A leucine set between a valine and an arginine marked a loop of the target, acetoacetate decarboxylase from Eubacteriales. That loop, with nearby strands and helices, formed the site considered here for a 68-residue minibinder. All structures and outcomes described were computed predictions, and none was measured experimentally.

Target sequence: MFRFQPGRTYQMPVHFGPCCGPRSGPLGERFFADGPQTSIQHSLVYETSPQLLEHFLPEGFSLRSPHVIVTHKMHRDLPWLAGRGYNVVTFNTPVTYHGQNETITGRYQLAIWENHADPILCGREQLGYSKLYAEIEDLHTFREWSSTQLSSWGFPFLELRFRRQQPPAGEDALLPFVSDPEDQGLLHYKYIPHTGDGFSSADTAYVTLSPSGFVPPEGLPPLPPPERHWCTGSLSWQIPSWEDMPTQYHVVQGLAALPVLRILGGWGAKLKHYNDVYDQRPVL

Starting binder sequence: MPFDWDEWEEQLDAFYAYFGLRDEDDYMALVAEANADPNGPAGRRWQAILDFMRRNPDGPESWSASDD

Modelled complex:
């Protein structure tokens, strides 16, 4: 008969024992000592309708500004994946969450796509990220241009383009998004629907926080500062029908409906960082 | 520093007016019709709006001027 071991983490299917994931290895080990991982990321910030954007927010959230930060990331050298990596695209918006016990100023994750199942499953179950699968190209760079494409079932629904540039006029408008001292982290709405004939009910529904400012254990080597550059760019949607993307078409339709009134610009960054998911927690 | 919501509402109003839309409800009605038939007239109109914004990232000030 299957039995849960006290103090261990499980993910479905649970009957094969405790899970390995981003927080612990197959023997319960932590991944700090295996060194830092690499991230290459590129972001754009655009302005949109606050009313349409607020429609996506769960109860207790309020917008701080009508901005969306779209980011493409290439994660590499991940210890918890035995040195493998994966690609990510996120859409975030600045918010304040007014919980029962605390108020948090941060960013709400409107959408996240990843191109490997392992981080998707672990992120949804263990961390409360609303991760979706997409084919996500590595960033392709030629001369001053960089580009990437997201597709699902071969349907290309989003292209991101970036262009390196000297600091733009108005770079000060971007600084709050690059480094915000008031930002306490990334907020998610974890939701697991009830299994059965019921409708709009959930077995699990609560807010989670990925805190900013993770402090690794003593004895780890200091990391070099991030390499950053300014950019401009664009996003280009191809809108799916149900037949093109049966389980995700509504997500793409919803995001694309947010008008892009002005692109402030963006930045690229290459950085090393230690695994930082240990402080992920619920917010009440 | 708090965001200037009044200035932003003017920019959003200019966006809708530039494309011949009365308000955000008109825009969302267009989007809904486009989603139901992406290759129809509403789909092509919405795609043209998306393409225009991609080509004109500097913001709605230039949009109001071109509507005169």
């Amino acid at each position: 008969m299957f039995r849960f071991q006290p103090g261990r983490t499980y993910q479905m299917p649970v009957h094969f024992g405790p899970c390995c994931g981003p927080r612990s290895g197959p023997l319960g080990e932590r991944f700090f000592a295996d060194g830092p991982q690499t991230s290459i990321q590129h972001s754009l910030v655009y302005e949109t309708s606050p009313q349409l954007l607020e429609h996506f927010l769960p109860e207790g959230f309020s917008l701080r500004s009508p901005h969306v930060i779209v980011t493409h990331k290439m994660h590499r050298d991940l210890p918890w994946l035995a040195g493998r990596g994966y690609n990510v695209v996120t859409f975030n918006t600045p918010v304040t969450y007014h919980g029962q016990n605390e108020t948090i100023t941060g960013r709400y994750q409107l959408a996240i796509w990843e191109n490997h199942a392992d981080p998707i499953l672990c992120g949804r179950e263990q961390l409360g990220y609303s991760k979706l699968y997409a084919e996500i190209e590595d960033l392709h760079t030629f001369r001053e241009w960089s580009s990437t494409q997201l597709s699902s079932w071969g349907f290309p629904f989003l292209e991101l383009r970036f262009r390196r540039q000297q600091p733009p006029a108005g770079e000060d408008a971007l600084l709050p998004f690059v480094s915000d001292p008031e930002d306490q982290g990334l907020l998610h709405y974890k939701y697991i629907p009830h299994t059965g004939d019921g409708f709009s009910s959930a077995d699990t529904a609560y807010v989670t926080l990925s805190p900013s400012g993770f402090v690794p254990p003593e004895g780890l080597p200091p990391l070099p500062p991030p390499e950053r550059h300014w950019c401009t760019g664009s996003l280009s949607w191809q809108i799916p029908s149900w037949e093109d993307m049966p389980t995700q078409y509504h997500v793409v339709q919803g995001l694309a409906a947010l008008p892009v009134l002005r692109i402030l610009g963006g930045w690229g960054a290459k950085l090393k960082h230690y695994n930082d998911v240990y402080d992920q927690r619920p917010v009440l | 520093m708090p965001f200037d919501w009044d200035e932003w509402e003017e920019q959003l109003d200019a966006f809708y007016a530039y494309f011949g839309l009365r308000d955000e409800d008109d825009y969302m009605a267009l989007v809904a019709e486009a989603n139901a038939d992406p290759n129809g007239p509403a789909g092509r109109r919405w795609q043209a709006i998306l393409d225009f914004m991609r080509r004109n990232p500097d913001g709605p000030e230039s949009w109001s001027a071109s509507d005169d």

Each variant was made from, and compared with, the best design up to that point, termed the parent. Changes always refer to the binder.

Gln11Arg was likely an improvement in predicted binding. The starting design could not be placed reliably on the target, whereas in the variant Arg11, on the binder's first helix, formed a salt bridge with Glu47 on a target strand. This charge pair may have helped to locate the helix, despite the nearby positive charge of target Arg262. The variant became the parent.

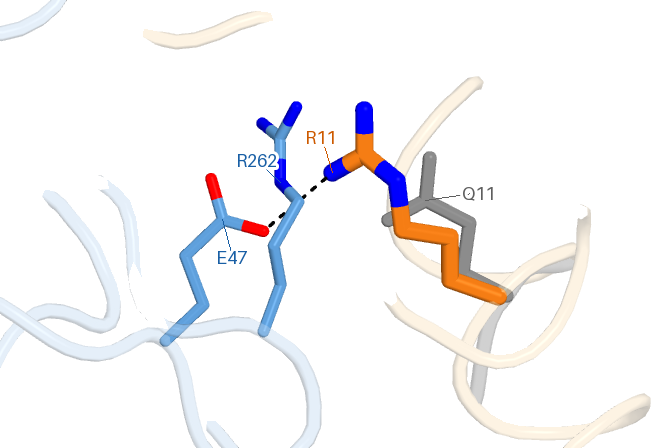
Gln11Arg is shown with target Glu47 and Arg262, with the old side chain in gray, the new one in orange and target residues in blue. These views use one predicted model apiece and draw its polar contacts as dashes; some don't hold up in repeat predictions, and the text doesn't count them.

Predicted binding after Met53Ile was, tentatively, unchanged. Met53, on the binder's third helix, lay against target Pro259 and Val260, while isoleucine reached only Val260. The contact with the proline therefore seemed dispensable, but the change brought no clear benefit and was not kept.

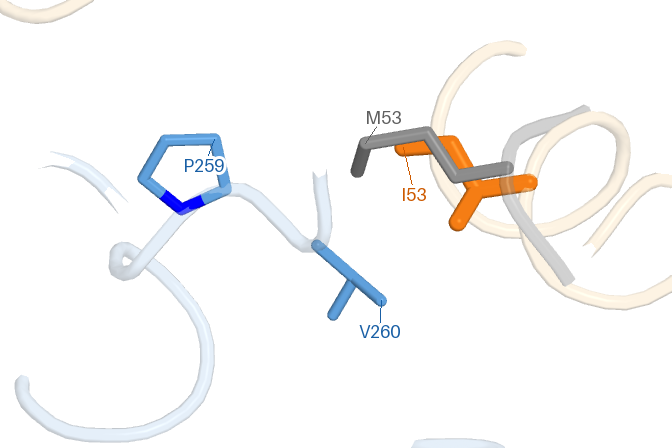
Met53Ile is shown with target Pro259 and Val260.

With Asp58Pro, the binder appeared in the model to bind about as tightly as the parent. Asp58, in a binder loop, only grazed target Arg262. Proline rested against target Val260, Leu261 and Arg262 and made a backbone hydrogen bond with Ile263. However, the binder's neighboring Pro57 gave up its own hydrogen bond and packing with that isoleucine and met target Ser234 instead. One proline had apparently taken over the role of the other, and the parent was retained.

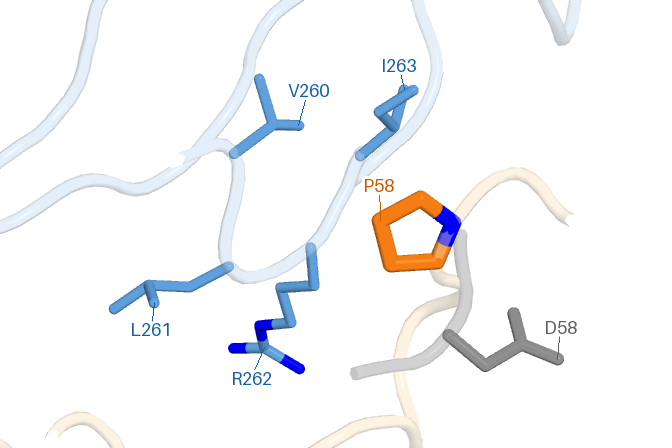
Asp58Pro is shown with target Val260, Leu261, Arg262 and Ile263.

Modeling suggested that, upon Phe15Tyr, the binder lost much of its affinity. Phe15, on the first helix, had packed against target Pro259 and Leu261, and the variant had no dependable bound arrangement. The added hydroxyl was probably costly to bury against these nonpolar side chains, which offer it no hydrogen bond. Phenylalanine was kept.

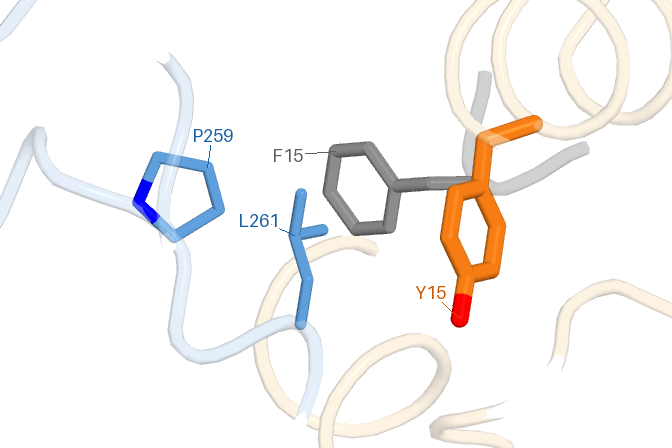
Phe15Tyr is shown with target Pro259 and Leu261.

Predicted binding, given Tyr27Leu, dropped. Tyr27, on the binder's second helix, had contacted target Leu52 and Ala257 and formed a hydrogen bond to the backbone of the latter. With leucine, the position of the binder became uncertain. A shorter side chain lacking a hydroxyl presumably could not link those target residues in the same way, and the change was discarded.

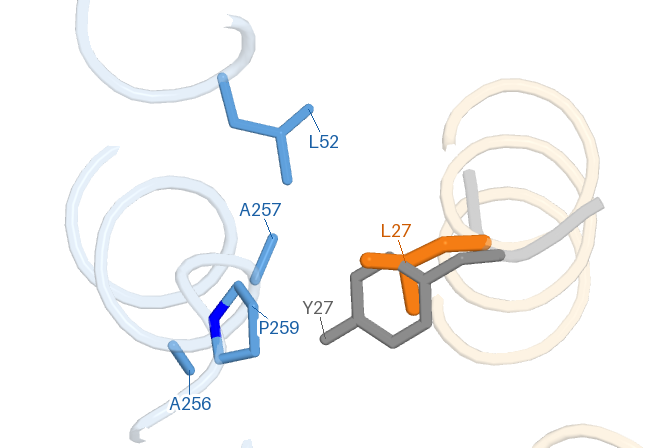
Tyr27Leu is shown with target Leu52, Ala256, Ala257 and Pro259.

Trp8Thr was likely a large improvement in computed binding. Trp8, on the first helix, had covered target Glu47, Thr48, Pro50, Pro66 and Leu261, with a hydrogen bond to the Thr48 backbone. Threonine still touched Glu47 and both prolines, and it made a hydrogen bond to the glutamate. Elsewhere, binder Phe3 reached target Arg64, binder Glu9 formed a hydrogen bond with target Gln51, and binder Arg11 settled against target Arg262. These gains suggested that the smaller residue let the helix seat more favorably. The change was carried forward.

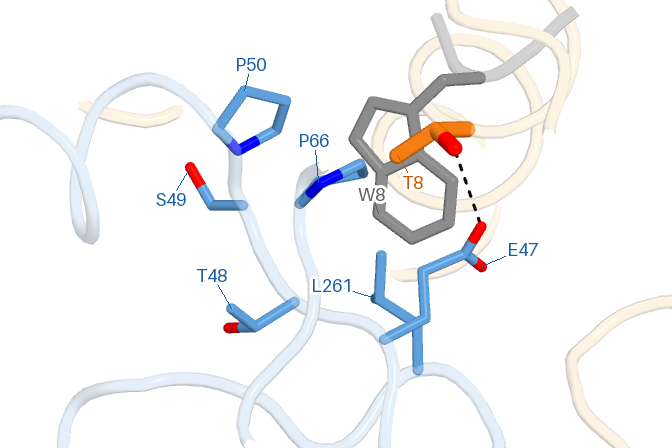
Trp8Thr is shown with target Glu47, Thr48, Ser49, Pro50, Pro66 and Leu261.

Modeled binding after Arg11Lys was, tentatively, reduced. Lysine preserved the salt bridge to target Glu47 and packed against that residue, but it lost the packing with target Arg262 while remaining near its positive charge. Charge alone thus seemed insufficient, perhaps because the flat guanidinium group of arginine can lie against another arginine more readily than an amine can. Arginine stayed in the parent.

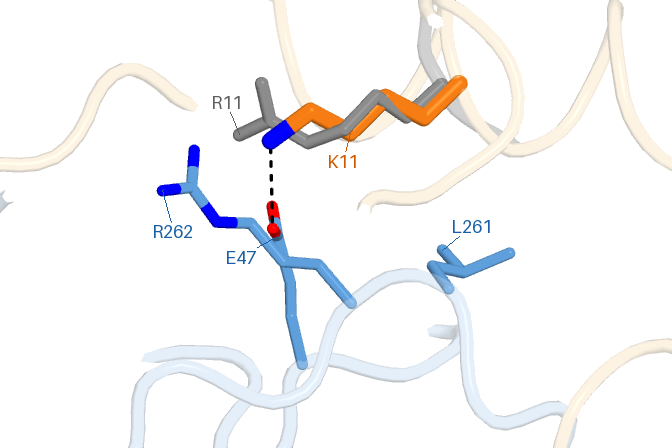
Arg11Lys is shown with target Glu47, Leu261 and Arg262.

With Met53Val, the binder appeared in the prediction to bind more tightly. Like isoleucine before it, valine kept the contact with target Val260 and lost that with Pro259. In addition, binder Arg11 now touched target Leu261, and binder Arg54 touched target Leu235. The contacts of position 53 itself did not explain why valine outperformed isoleucine, although its smaller size may have allowed a closer approach. This variant became the parent.

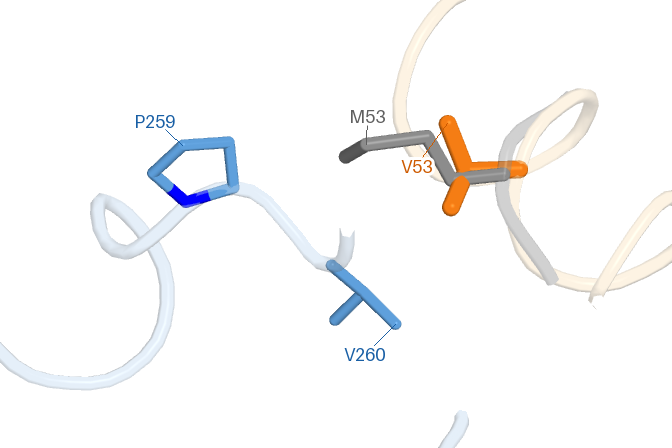
Met53Val is shown with target Pro259 and Val260.

Modeling suggested that, upon Leu12Phe, the binder suffered a large loss of affinity. Leu12, on the first helix, had fitted against target Ser49 and Leu261. Phenylalanine contacted target Pro50, Gln51 and Leu261, and binder Tyr16 reached target Pro259. However, the hydrogen bond from binder Glu9 to target Gln51 disappeared, as did the contacts gained with Met53Val. The ring was probably too bulky for this position and disturbed the surrounding fit. Leucine was retained.

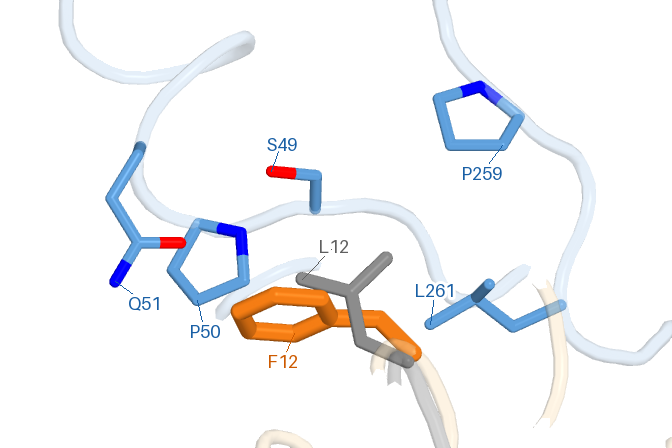
Leu12Phe is shown with target Ser49, Pro50, Gln51, Pro259 and Leu261.

Computed binding, given Arg11Lys + Ala32Leu + Asn35Lys, fell. Lys11 held the salt bridge to target Glu47 and the contact with Leu261 but lacked arginine's packing against Glu47 and Arg262. On the binder's second helix, position 32 made no persistent target contact with either side chain, and position 35 touched target Gln253 with both. New contacts from binder Pro38, Trp46 and Gln47 to target Ser241, Gln253 and the Ile239 backbone, respectively, did not compensate. The result agreed with that of Arg11Lys alone, though the effects of the other changes could not be separated. None was kept.

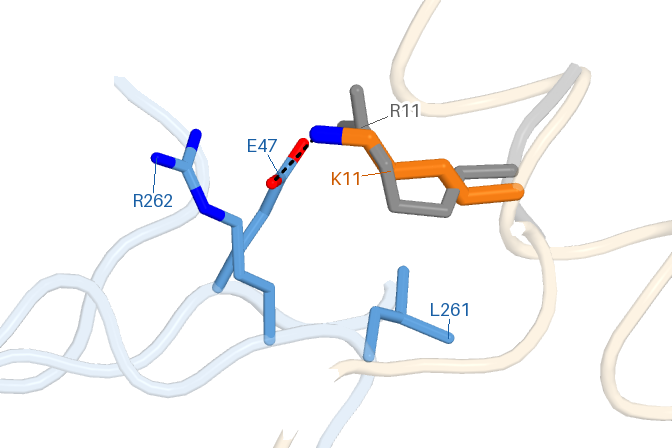
Arg11Lys, from the combined variant, is shown with target Glu47, Leu261 and Arg262.

Glu9Met was likely neutral for predicted binding. This position on the first helix exchanged a hydrogen bond to target Gln51 for nonpolar contact with target Pro50. The interactions may have been of similar, possibly small, value, and the parent stood.

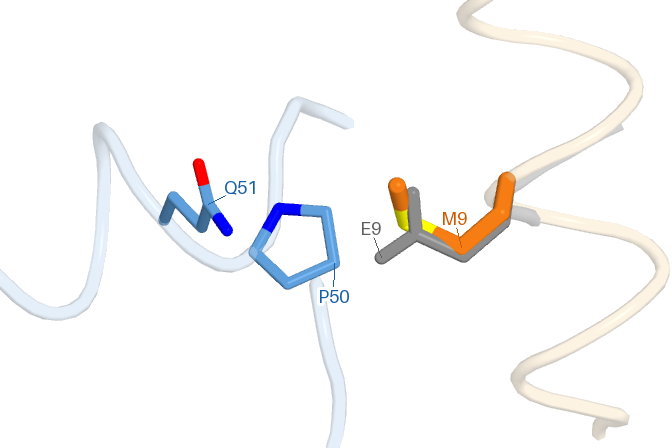
Glu9Met is shown with target Pro50 and Gln51.

Predicted binding after Glu9Ala + Glu24Asp + Arg54Ala was, tentatively, improved. Ala9 lost the hydrogen bond to target Gln51 and had no lasting contact. Asp24, on the second helix, kept the hydrogen bond to target Ser49 and the packing against Leu52. Ala54, on the third, still touched target Ser236 but no longer Leu235. Meanwhile, binder Met28 and Val31 gained contact with target Ala257, and binder Trp46 with target Gln253. Shorter side chains may have let these helices draw closer to the target, but no single change could be credited. All three were carried forward.

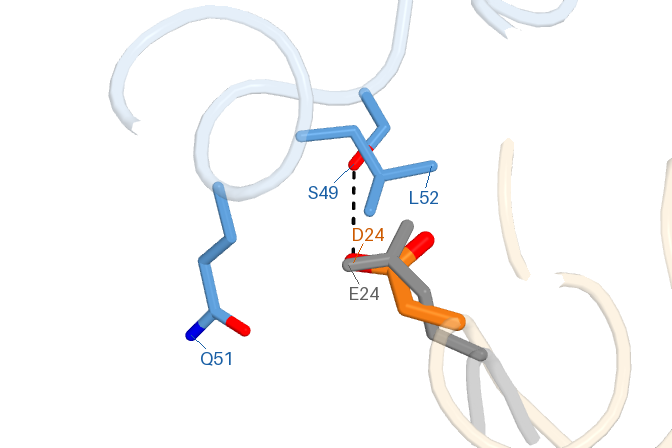
Glu24Asp, from the combined variant, is shown with target Ser49, Gln51 and Leu52.

With Gln47Trp, the binder appeared in the model to bind far less tightly. Gln47, on the binder's third helix, had made hydrogen bonds to the backbone of target Trp237 and Ile239. Tryptophan instead met target Val178, Arg228 and Trp230, outside the parent's site, and binder Trp46 lost contact with target Gln253. The large indole presumably could not reproduce the amide's pairing with the backbone and displaced the binder. Glutamine was kept.

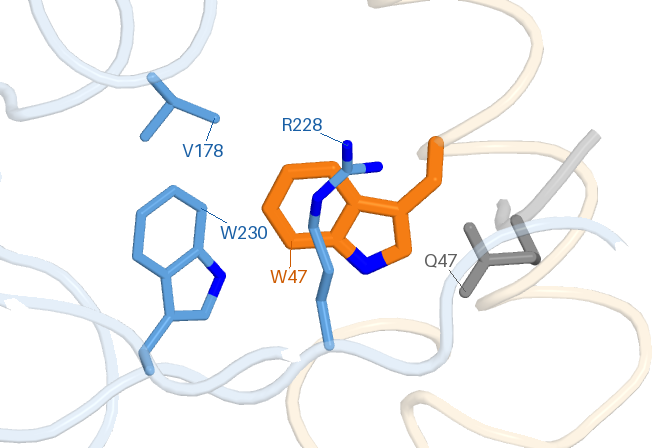
Gln47Trp is shown with target Val178, Arg228 and Trp230, with the parent superimposed on the variant's pose.

Modeling suggested that, upon Pro57Phe, the binder lost a great deal of affinity. Binder Pro57 had packed against target Ile263 and shared a backbone hydrogen bond with it, whereas the variant could not be positioned with confidence. Proline restricts backbone geometry and may have held the loop in shape for this pairing, although the bulk of phenylalanine could also have interfered. The change was not adopted.

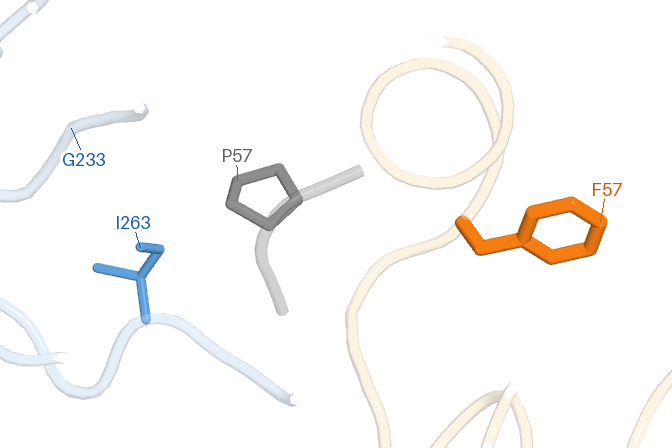
Pro57Phe is shown with target Gly233 and Ile263, with the variant superimposed on the parent's pose.

The best design overall carried Trp8Thr + Glu9Ala + Gln11Arg + Glu24Asp + Met53Val + Arg54Ala. It ranked far above the starting design, and its interface was predicted with confidence.

Final binder sequence: MPFDWDETAERLDAFYAYFGLRDDDDYMALVAEANADPNGPAGRRWQAILDFVARNPDGPESWSASDD

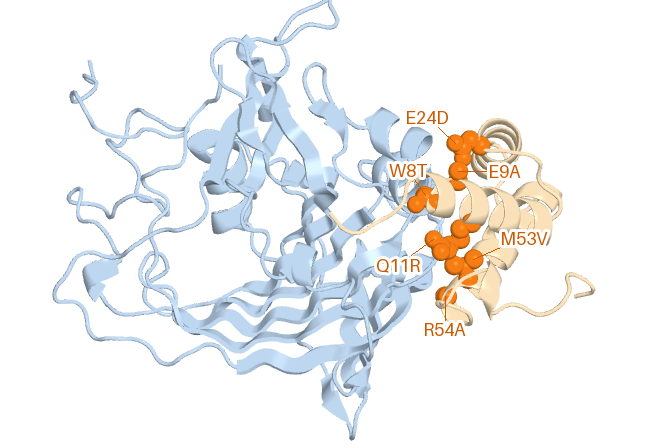
The final complex is shown with the target in pale blue, the binder in pale orange and the side chains that differ from the start as orange spheres.

Taken together, the predictions favored a binder that engaged target Glu47 with a small hydrogen-bonding threonine at position 8 and with arginine, in preference to lysine, at 11. Along the target loop from Pro259 to Ile263, they favored nonpolar binder residues of well-matched size: leucine at 12, phenylalanine at 15, valine at 53 and proline at 57. Binder Tyr27 and Gln47 supplied hydrogen bonds to the target backbone, and short side chains at binder positions 9, 24 and 54 were favored as a group. The features to avoid in the binder were large aromatic residues at 8, 12, 47 and 57, a hydroxyl on the ring at 15, and leucine in place of the tyrosine at 27.